The binder, a nanobody, covers a helical surface on an Hpt domain-containing protein from Alphaproteobacteria, where acidic side chains lie among small and polar ones. All structures and outcomes here are computed predictions, and none comes from an assay.

Target sequence: MTNADEELQAKIKALQNTYKANLATRLDEIDAALENLRAAGGINGEKLNTLLALAHKLTGSAGTFGLAAISDIAGDLEALCSSHIDGGTDASEELERMTTLAADLRKAAETG

Starting nanobody: EVQLVESGGGLVQAGGSLRLSCVASGITISGGNMAWYRQPPGNERDWVATIARTLERYADSVKGRFTVSRDNAKNTLYLQMNSLEPEDTATYYCWDRYDQIWGQGTLVTVSS

Backbone model:
Amino acid sequence: MTNADEELQAKIKALQNTYKANLATRLDEIDAALENLRAAGGINGEKLNTLLALAHKLTGSAGTFGLAAISDIAGDLEALCSSHIDGGTDASEELERMTTLAADLRKAAETG
Amino acid sequence: EVQLVESGGGLVQAGGSLRLSCVASGITISGGNMAWYRQPPGNERDWVATIARTLERYADSVKGRFTVSRDNAKNTLYLQMNSLEPEDTATYYCWDRYDQIWGQGTLVTVSS
Repeated sequence: MTNADEELQAKIKALQNTYKANLATRLDEIDAALENLRAAGGINGEKLNTLLALAHKLTGSAGTFGLAAISDIAGDLEALCSSHIDGGTDASEELERMTTLAADLRKAAETG
Repeated sequence: EVQLVESGGGLVQAGGSLRLSCVASGITISGGNMAWYRQPPGNERDWVATIARTLERYADSVKGRFTVSRDNAKNTLYLQMNSLEPEDTATYYCWDRYDQIWGQGTLVTVSS
């Protein structure tokens, strides 16, 4: 391992640490949006659109950073939201699944 | 420029099958939230199916008959339509949610 390799690995580690801190913020936002949606009974409206937008943003950023597990889980949450928005249905029956997906995101962020 | 181009539409007898293609250019569609919509003559555009990285969702009217899929190597989204009914007659559009881009559409006519 050369000195240049050591410097590159230190920079990668620093970027990973910064990204992990940003992930925690993104997951807090998702949890809050899900709680707001749950309080509204899963109604197809502003709160569902907010959750969709957050999931979409996380899908993209995690994919760019190479965190496939997080990107896959966020993408499923995104699609679950968008299918109800696009289908014109309330997401009330999906709240438990969305809760599971949000928990899976936390677990993936802790191990990744 | 970014384009989505649908193809594979045509005239088919009830009970028949068609496979629609949506070829993306100017963007990569792998992993992204993509969807199929259809617009029956004289009606609004209706959601048909959504595909994400690990999740597929379908409108109730097509569930069990239609299958959405993606070939990342060809940058192409597919809709396999089986057991077609006259009510499936519509112009079919693909939709890229991330880039918010529609294709130009392909007409499917199902005769009784």

Residues are numbered sequentially along each chain, not by an antibody scheme. Each step edits the nanobody's parent sequence, the best design so far, and is compared with it.

## Step 1: L55W

What does L55W do in CDR2? It is predicted to be severely damaging. The binder's leucine rests against target D76 and A79, and with tryptophan no reliable binding pose emerges. The large ring probably cannot fit so close to the helix.

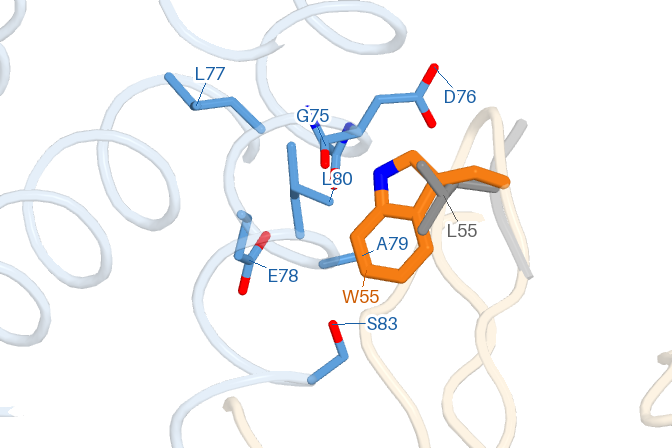
L55W is overlaid on the parent's pose near target D76 and A79, with the old side chain gray, the new one orange and target residues blue. These views use one predicted model apiece and draw its polar contacts as dashes; some don't hold up in repeat predictions, and the text doesn't count them.

## Step 2: Y98T

How does Y98T in CDR3 fare? The edit is predicted to be advantageous and joins the parent sequence. Tyrosine lay against target H56, whereas threonine makes no lasting contact. Binder R57 newly touches target H84, but the contacts do not clearly explain the gain.

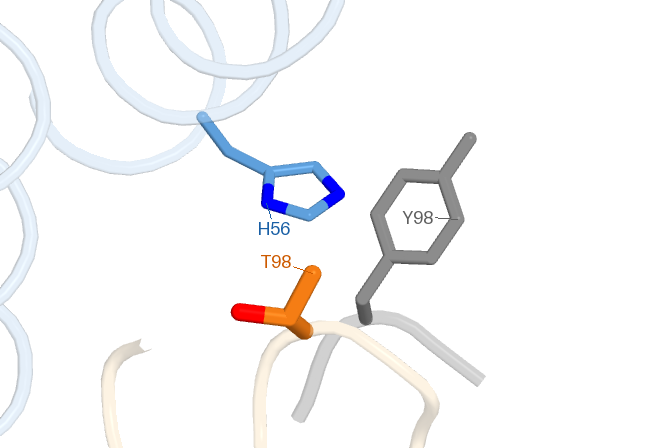
Y98T is shown with target H56.

## Step 3: N33Q

What follows from N33Q in CDR1? The prediction is heavy damage. Asparagine touches target A79 and hydrogen bonds to S82, while the glutamine variant has no dependable pose. The amide is retained, so the extra length is the likely problem.

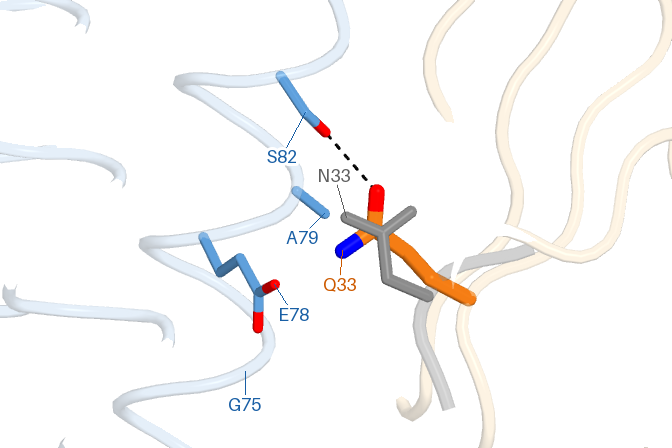
N33Q is shown near target E78, A79 and S82.

## Step 4: T50S, R57V, R97S

What if T50S and R57V in CDR2 accompany R97S in CDR3? Together they are predicted to be very damaging, leaving no credible pose. In the parent, T50 touches target S83, R57 hydrogen bonds to target S83 and H84, and binder R57 and R97 form salt bridges with target E94 and D86, respectively. Losing both positive charges plausibly hurts on this acidic surface, though no edit is isolated.

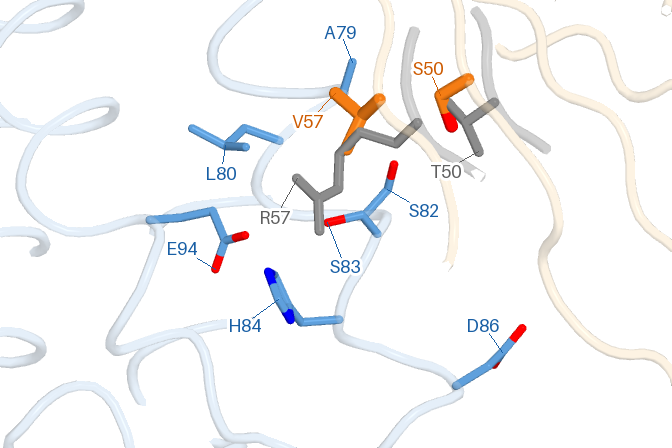
R57V and T50S are shown near target S83, H84 and E94.

## Step 5: N33Q, R57K

What comes of pairing N33Q with R57K? Severe damage is predicted, and the pose becomes uncertain. Lysine keeps the charge that faces target E94 but has fewer hydrogen bond donors for S83 and H84. Since N33Q is very damaging alone, lysine's own effect is unknown.

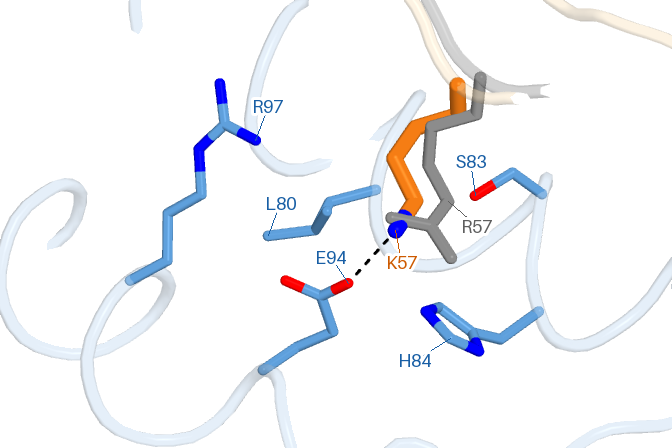
R57K is shown near target S83, H84 and E94.

## Step 6: T50S, R53K, T54L

How does CDR2 respond to T50S, R53K and T54L? The trio is predicted to be highly damaging, with no settled pose. Beforehand, T50 touches target S83, R53 forms a salt bridge with target D72, and T54 hydrogen bonds to target D76 through backbone and side chain. Disturbing both aspartate contacts may be costly, but the edits cannot be separated.

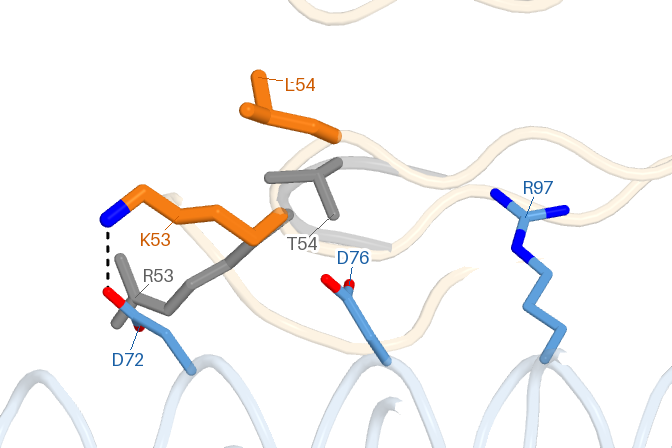
R53K and T54L are shown near target D72 and D76.

## Step 7: A52G, T98P

What happens with A52G in CDR2 and T98P in CDR3? The pair is predicted to be advantageous, and both edits carry forward. Position 52 only grazes the target before and after, and neither residue at 98 holds a contact.

Nearby, binder R53 gains a hydrogen bond to target S71 and contact with G75, and the backbone of binder L55 bonds to target D76. Binder R57 loses its hydrogen bonds to target S83 and H84. Glycine may let CDR2 settle against the helix, although proline could also contribute.

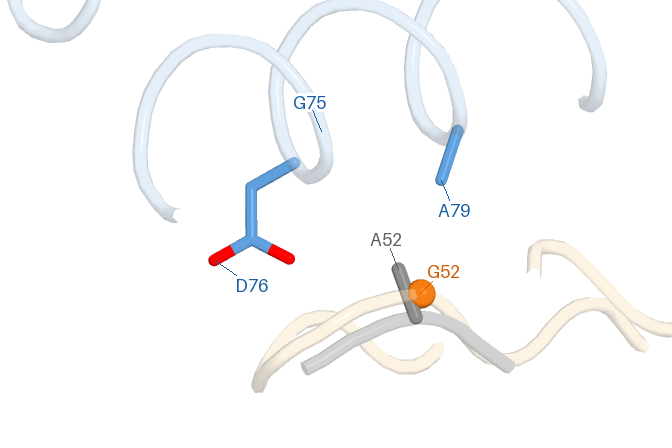
A52G is shown with target G75, D76 and A79.

## Step 8: T54K

What is the effect of T54K alone? It is predicted to be tolerated, with essentially no change, so the parent stays. Threonine's side-chain hydrogen bond to target D76 disappears while the backbone bond survives, suggesting that the hydroxyl is dispensable. Elsewhere, binder R53 bonds to the backbone of target S71, and binder R57 trades its salt bridge with target E94 for contacts with S83 and H84.

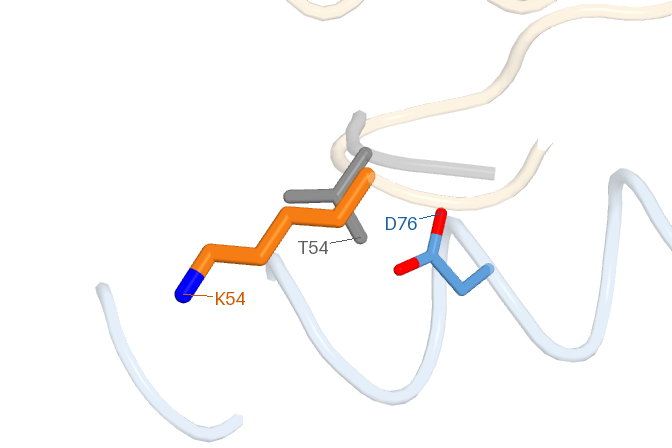
T54K is shown with target D76.

## Step 9: N33Q, R57K

How do N33Q and R57K fare in the current parent? They are again predicted to be severely damaging, with no reliable pose. Here binder R57 lies against target L80 and S83 and pairs with E94, close to the like charge of the target's R97. Lysine would keep that repulsion, though N33Q could account for the result by itself.

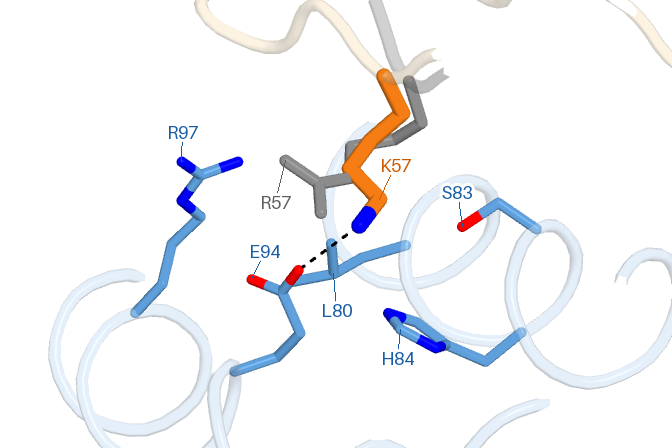
R57K is shown near target L80, S83, E94 and R97.

## Step 10: G32S, N33Q, R57K

What if G32S in CDR1 joins N33Q and R57K? The combination is predicted to be very damaging. Binder G32 has no lasting target contact, and serine does not restore a trustworthy pose when the residues facing target S82 and E94 are also changed.

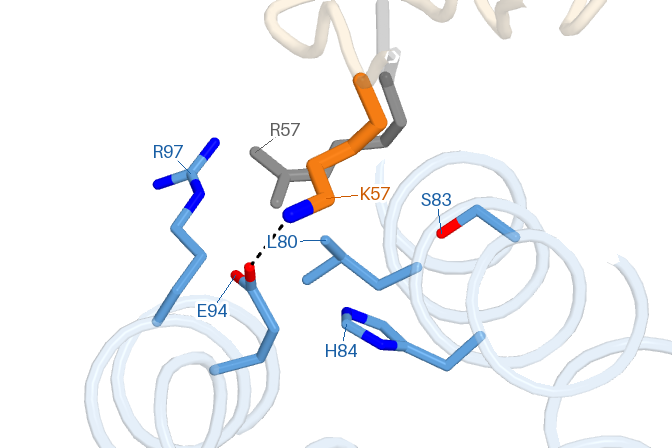
R57K is shown with target L80, S83, H84 and E94.

## Step 11: N33Q

What does N33Q do by itself in this parent? Heavy damage is predicted once more. Asparagine's contacts with target A79 and S82 give way to an uncertain pose, so the two preceding results need no contribution from R57K.

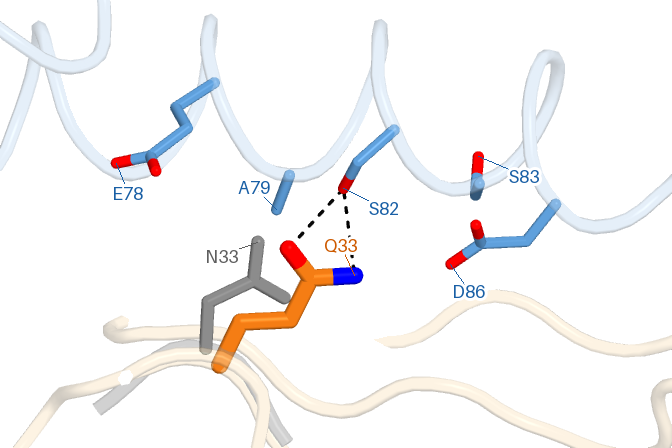
N33Q is shown near target A79, S82 and S83.

## Step 12: N33Y

How does an aromatic edit, N33Y, fare there? It too is predicted to be severely damaging, and no convincing pose remains. Tyrosine and glutamine can both hydrogen bond, but both are larger than asparagine, which suggests limited room beside target A79 and S82.

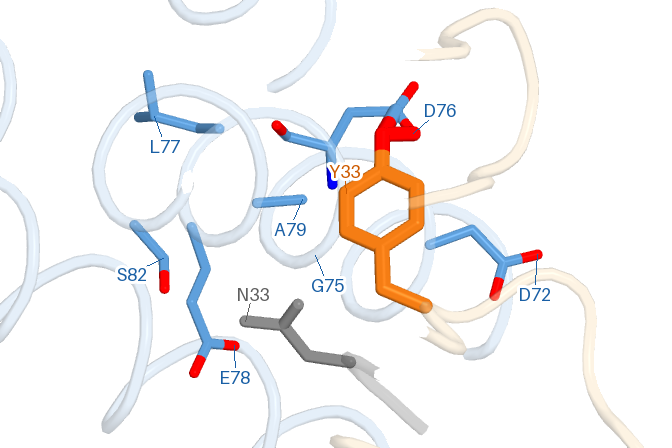
N33Y is shown near target G75, E78, A79 and S82.

## Step 13: G32S, T54K, P98Y

What results from G32S, T54K and P98Y together? The set is predicted to be advantageous, and all three enter the parent sequence. S32 makes no lasting contact, K54 keeps only the backbone bond to target D76, and binder R53 loses touch with target G75.

Unlike proline, Y98 lies against target H56 and E78 and hydrogen bonds to E78, a bond the starting tyrosine lacked. This may explain the gain, since T54K alone was neutral, but P98Y is not isolated.

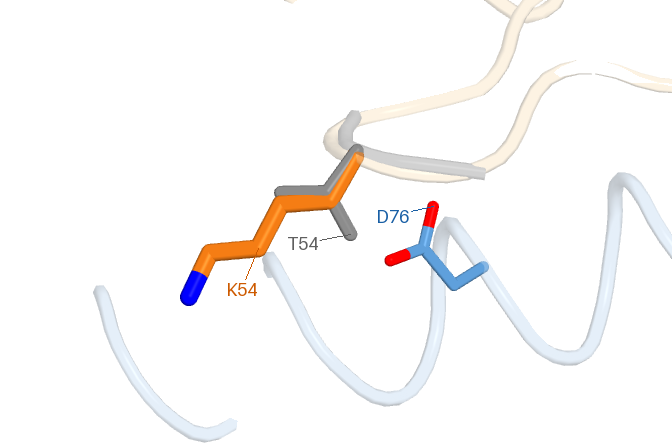
T54K is shown with target D76.

## Step 14: R53H, Y98R

What about R53H with Y98R? The pair is predicted to be highly damaging, leaving the pose unresolved. Binder R53 had a hydrogen bond to target S71 and a salt bridge with D72, which a shorter, mostly neutral histidine is unlikely to reproduce. Y98R also removes the ring beside target H56 and E78, so either edit could be responsible.

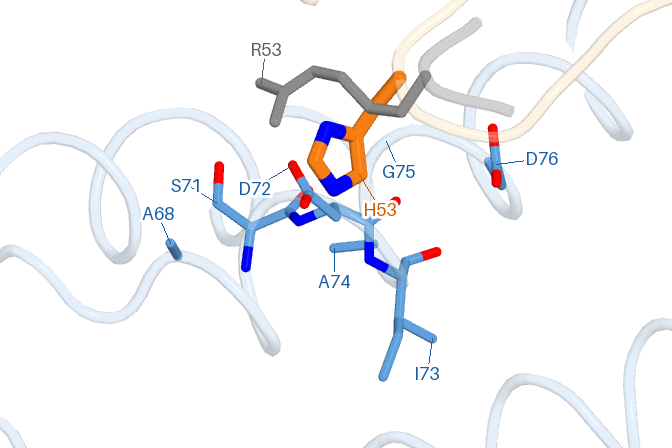
R53H is overlaid on the parent's pose near target S71, D72 and D76.

## Step 15: R53W

How does R53W perform? It is predicted to be damaging, though less drastically. Tryptophan touches target D72 and D76, hydrogen bonds to D72 and keeps the backbone bond to D76. The salt bridge and the bond to target S71 are gone, suggesting that arginine's charge and reach matter.

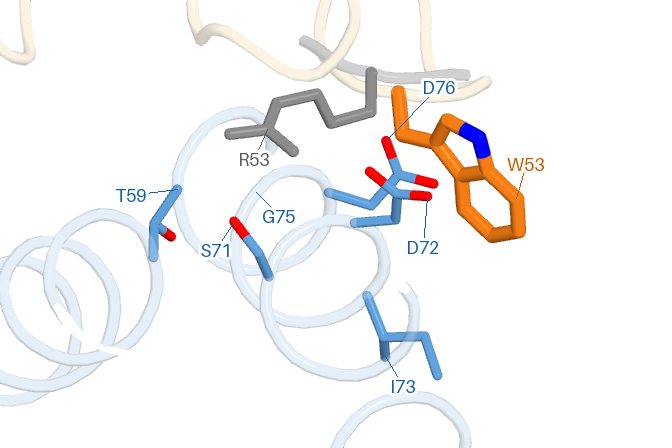
R53W is shown near target S71, D72 and D76.

## Step 16: W95N

What does W95N do at the base of CDR3? The edit is predicted to be advantageous and is kept. Tryptophan only brushes target D86, and asparagine has no lasting contact.

Binder N33 leaves target E78 and S82 and hydrogen bonds to the backbone of G75. Binder T50 gains contact with target S83, and binder R57 exchanges target L80 for H84. Removing the bulky ring may let the binder reseat itself, an indirect effect.

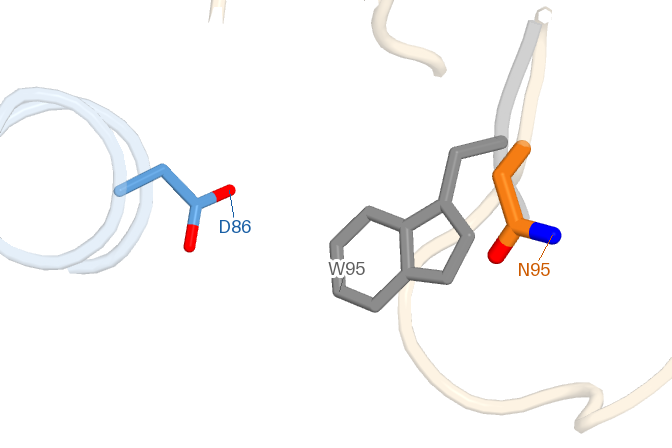
W95N is shown with target D86.

## What this target wants

The best design overall carries G32S, A52G, T54K and W95N, with tyrosine back at 98. It is predicted to bind far better than the starting nanobody, in a confidently modelled pose.

Final nanobody: EVQLVESGGGLVQAGGSLRLSCVASGITISGSNMAWYRQPPGNERDWVATIGRKLERYADSVKGRFTVSRDNAKNTLYLQMNSLEPEDTATYYCNDRYDQIWGQGTLVTVSS

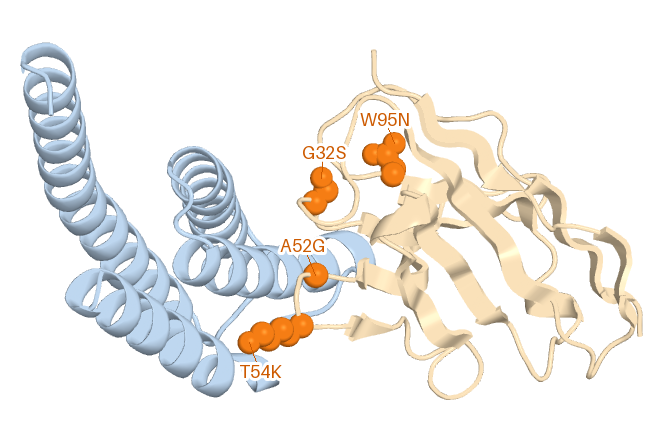
The final complex shows the target in pale blue and the binder in pale orange, with side chains that differ from the start as orange spheres.

The predictions favor a CDR2 that fits closely along the target's helix. Binder R53 supplies a long, positive side chain for target D72, the backbone of positions 53 to 55 bonds to target D76, and L55 offers a moderate hydrophobic side chain to target A79 and L80. Position 54 accepts threonine or lysine, and compact N33 suits the space near target G75 and A79.

Further along, binder R57 hydrogen bonds to target S83 and H84, binder R97 pairs with target D86, and Y98 reaches target H56 and E78. Neither arginine is edited alone, and position 98 also accommodates threonine and proline. Framework Y37 and W47, never edited, add a hydrogen bond and aromatic contact around target D86.

The predictions favor asparagine over tryptophan at binder position 95, and are compatible with glycine at 52. They argue against enlarging N33, putting tryptophan at 55 or giving up the arginine at 53.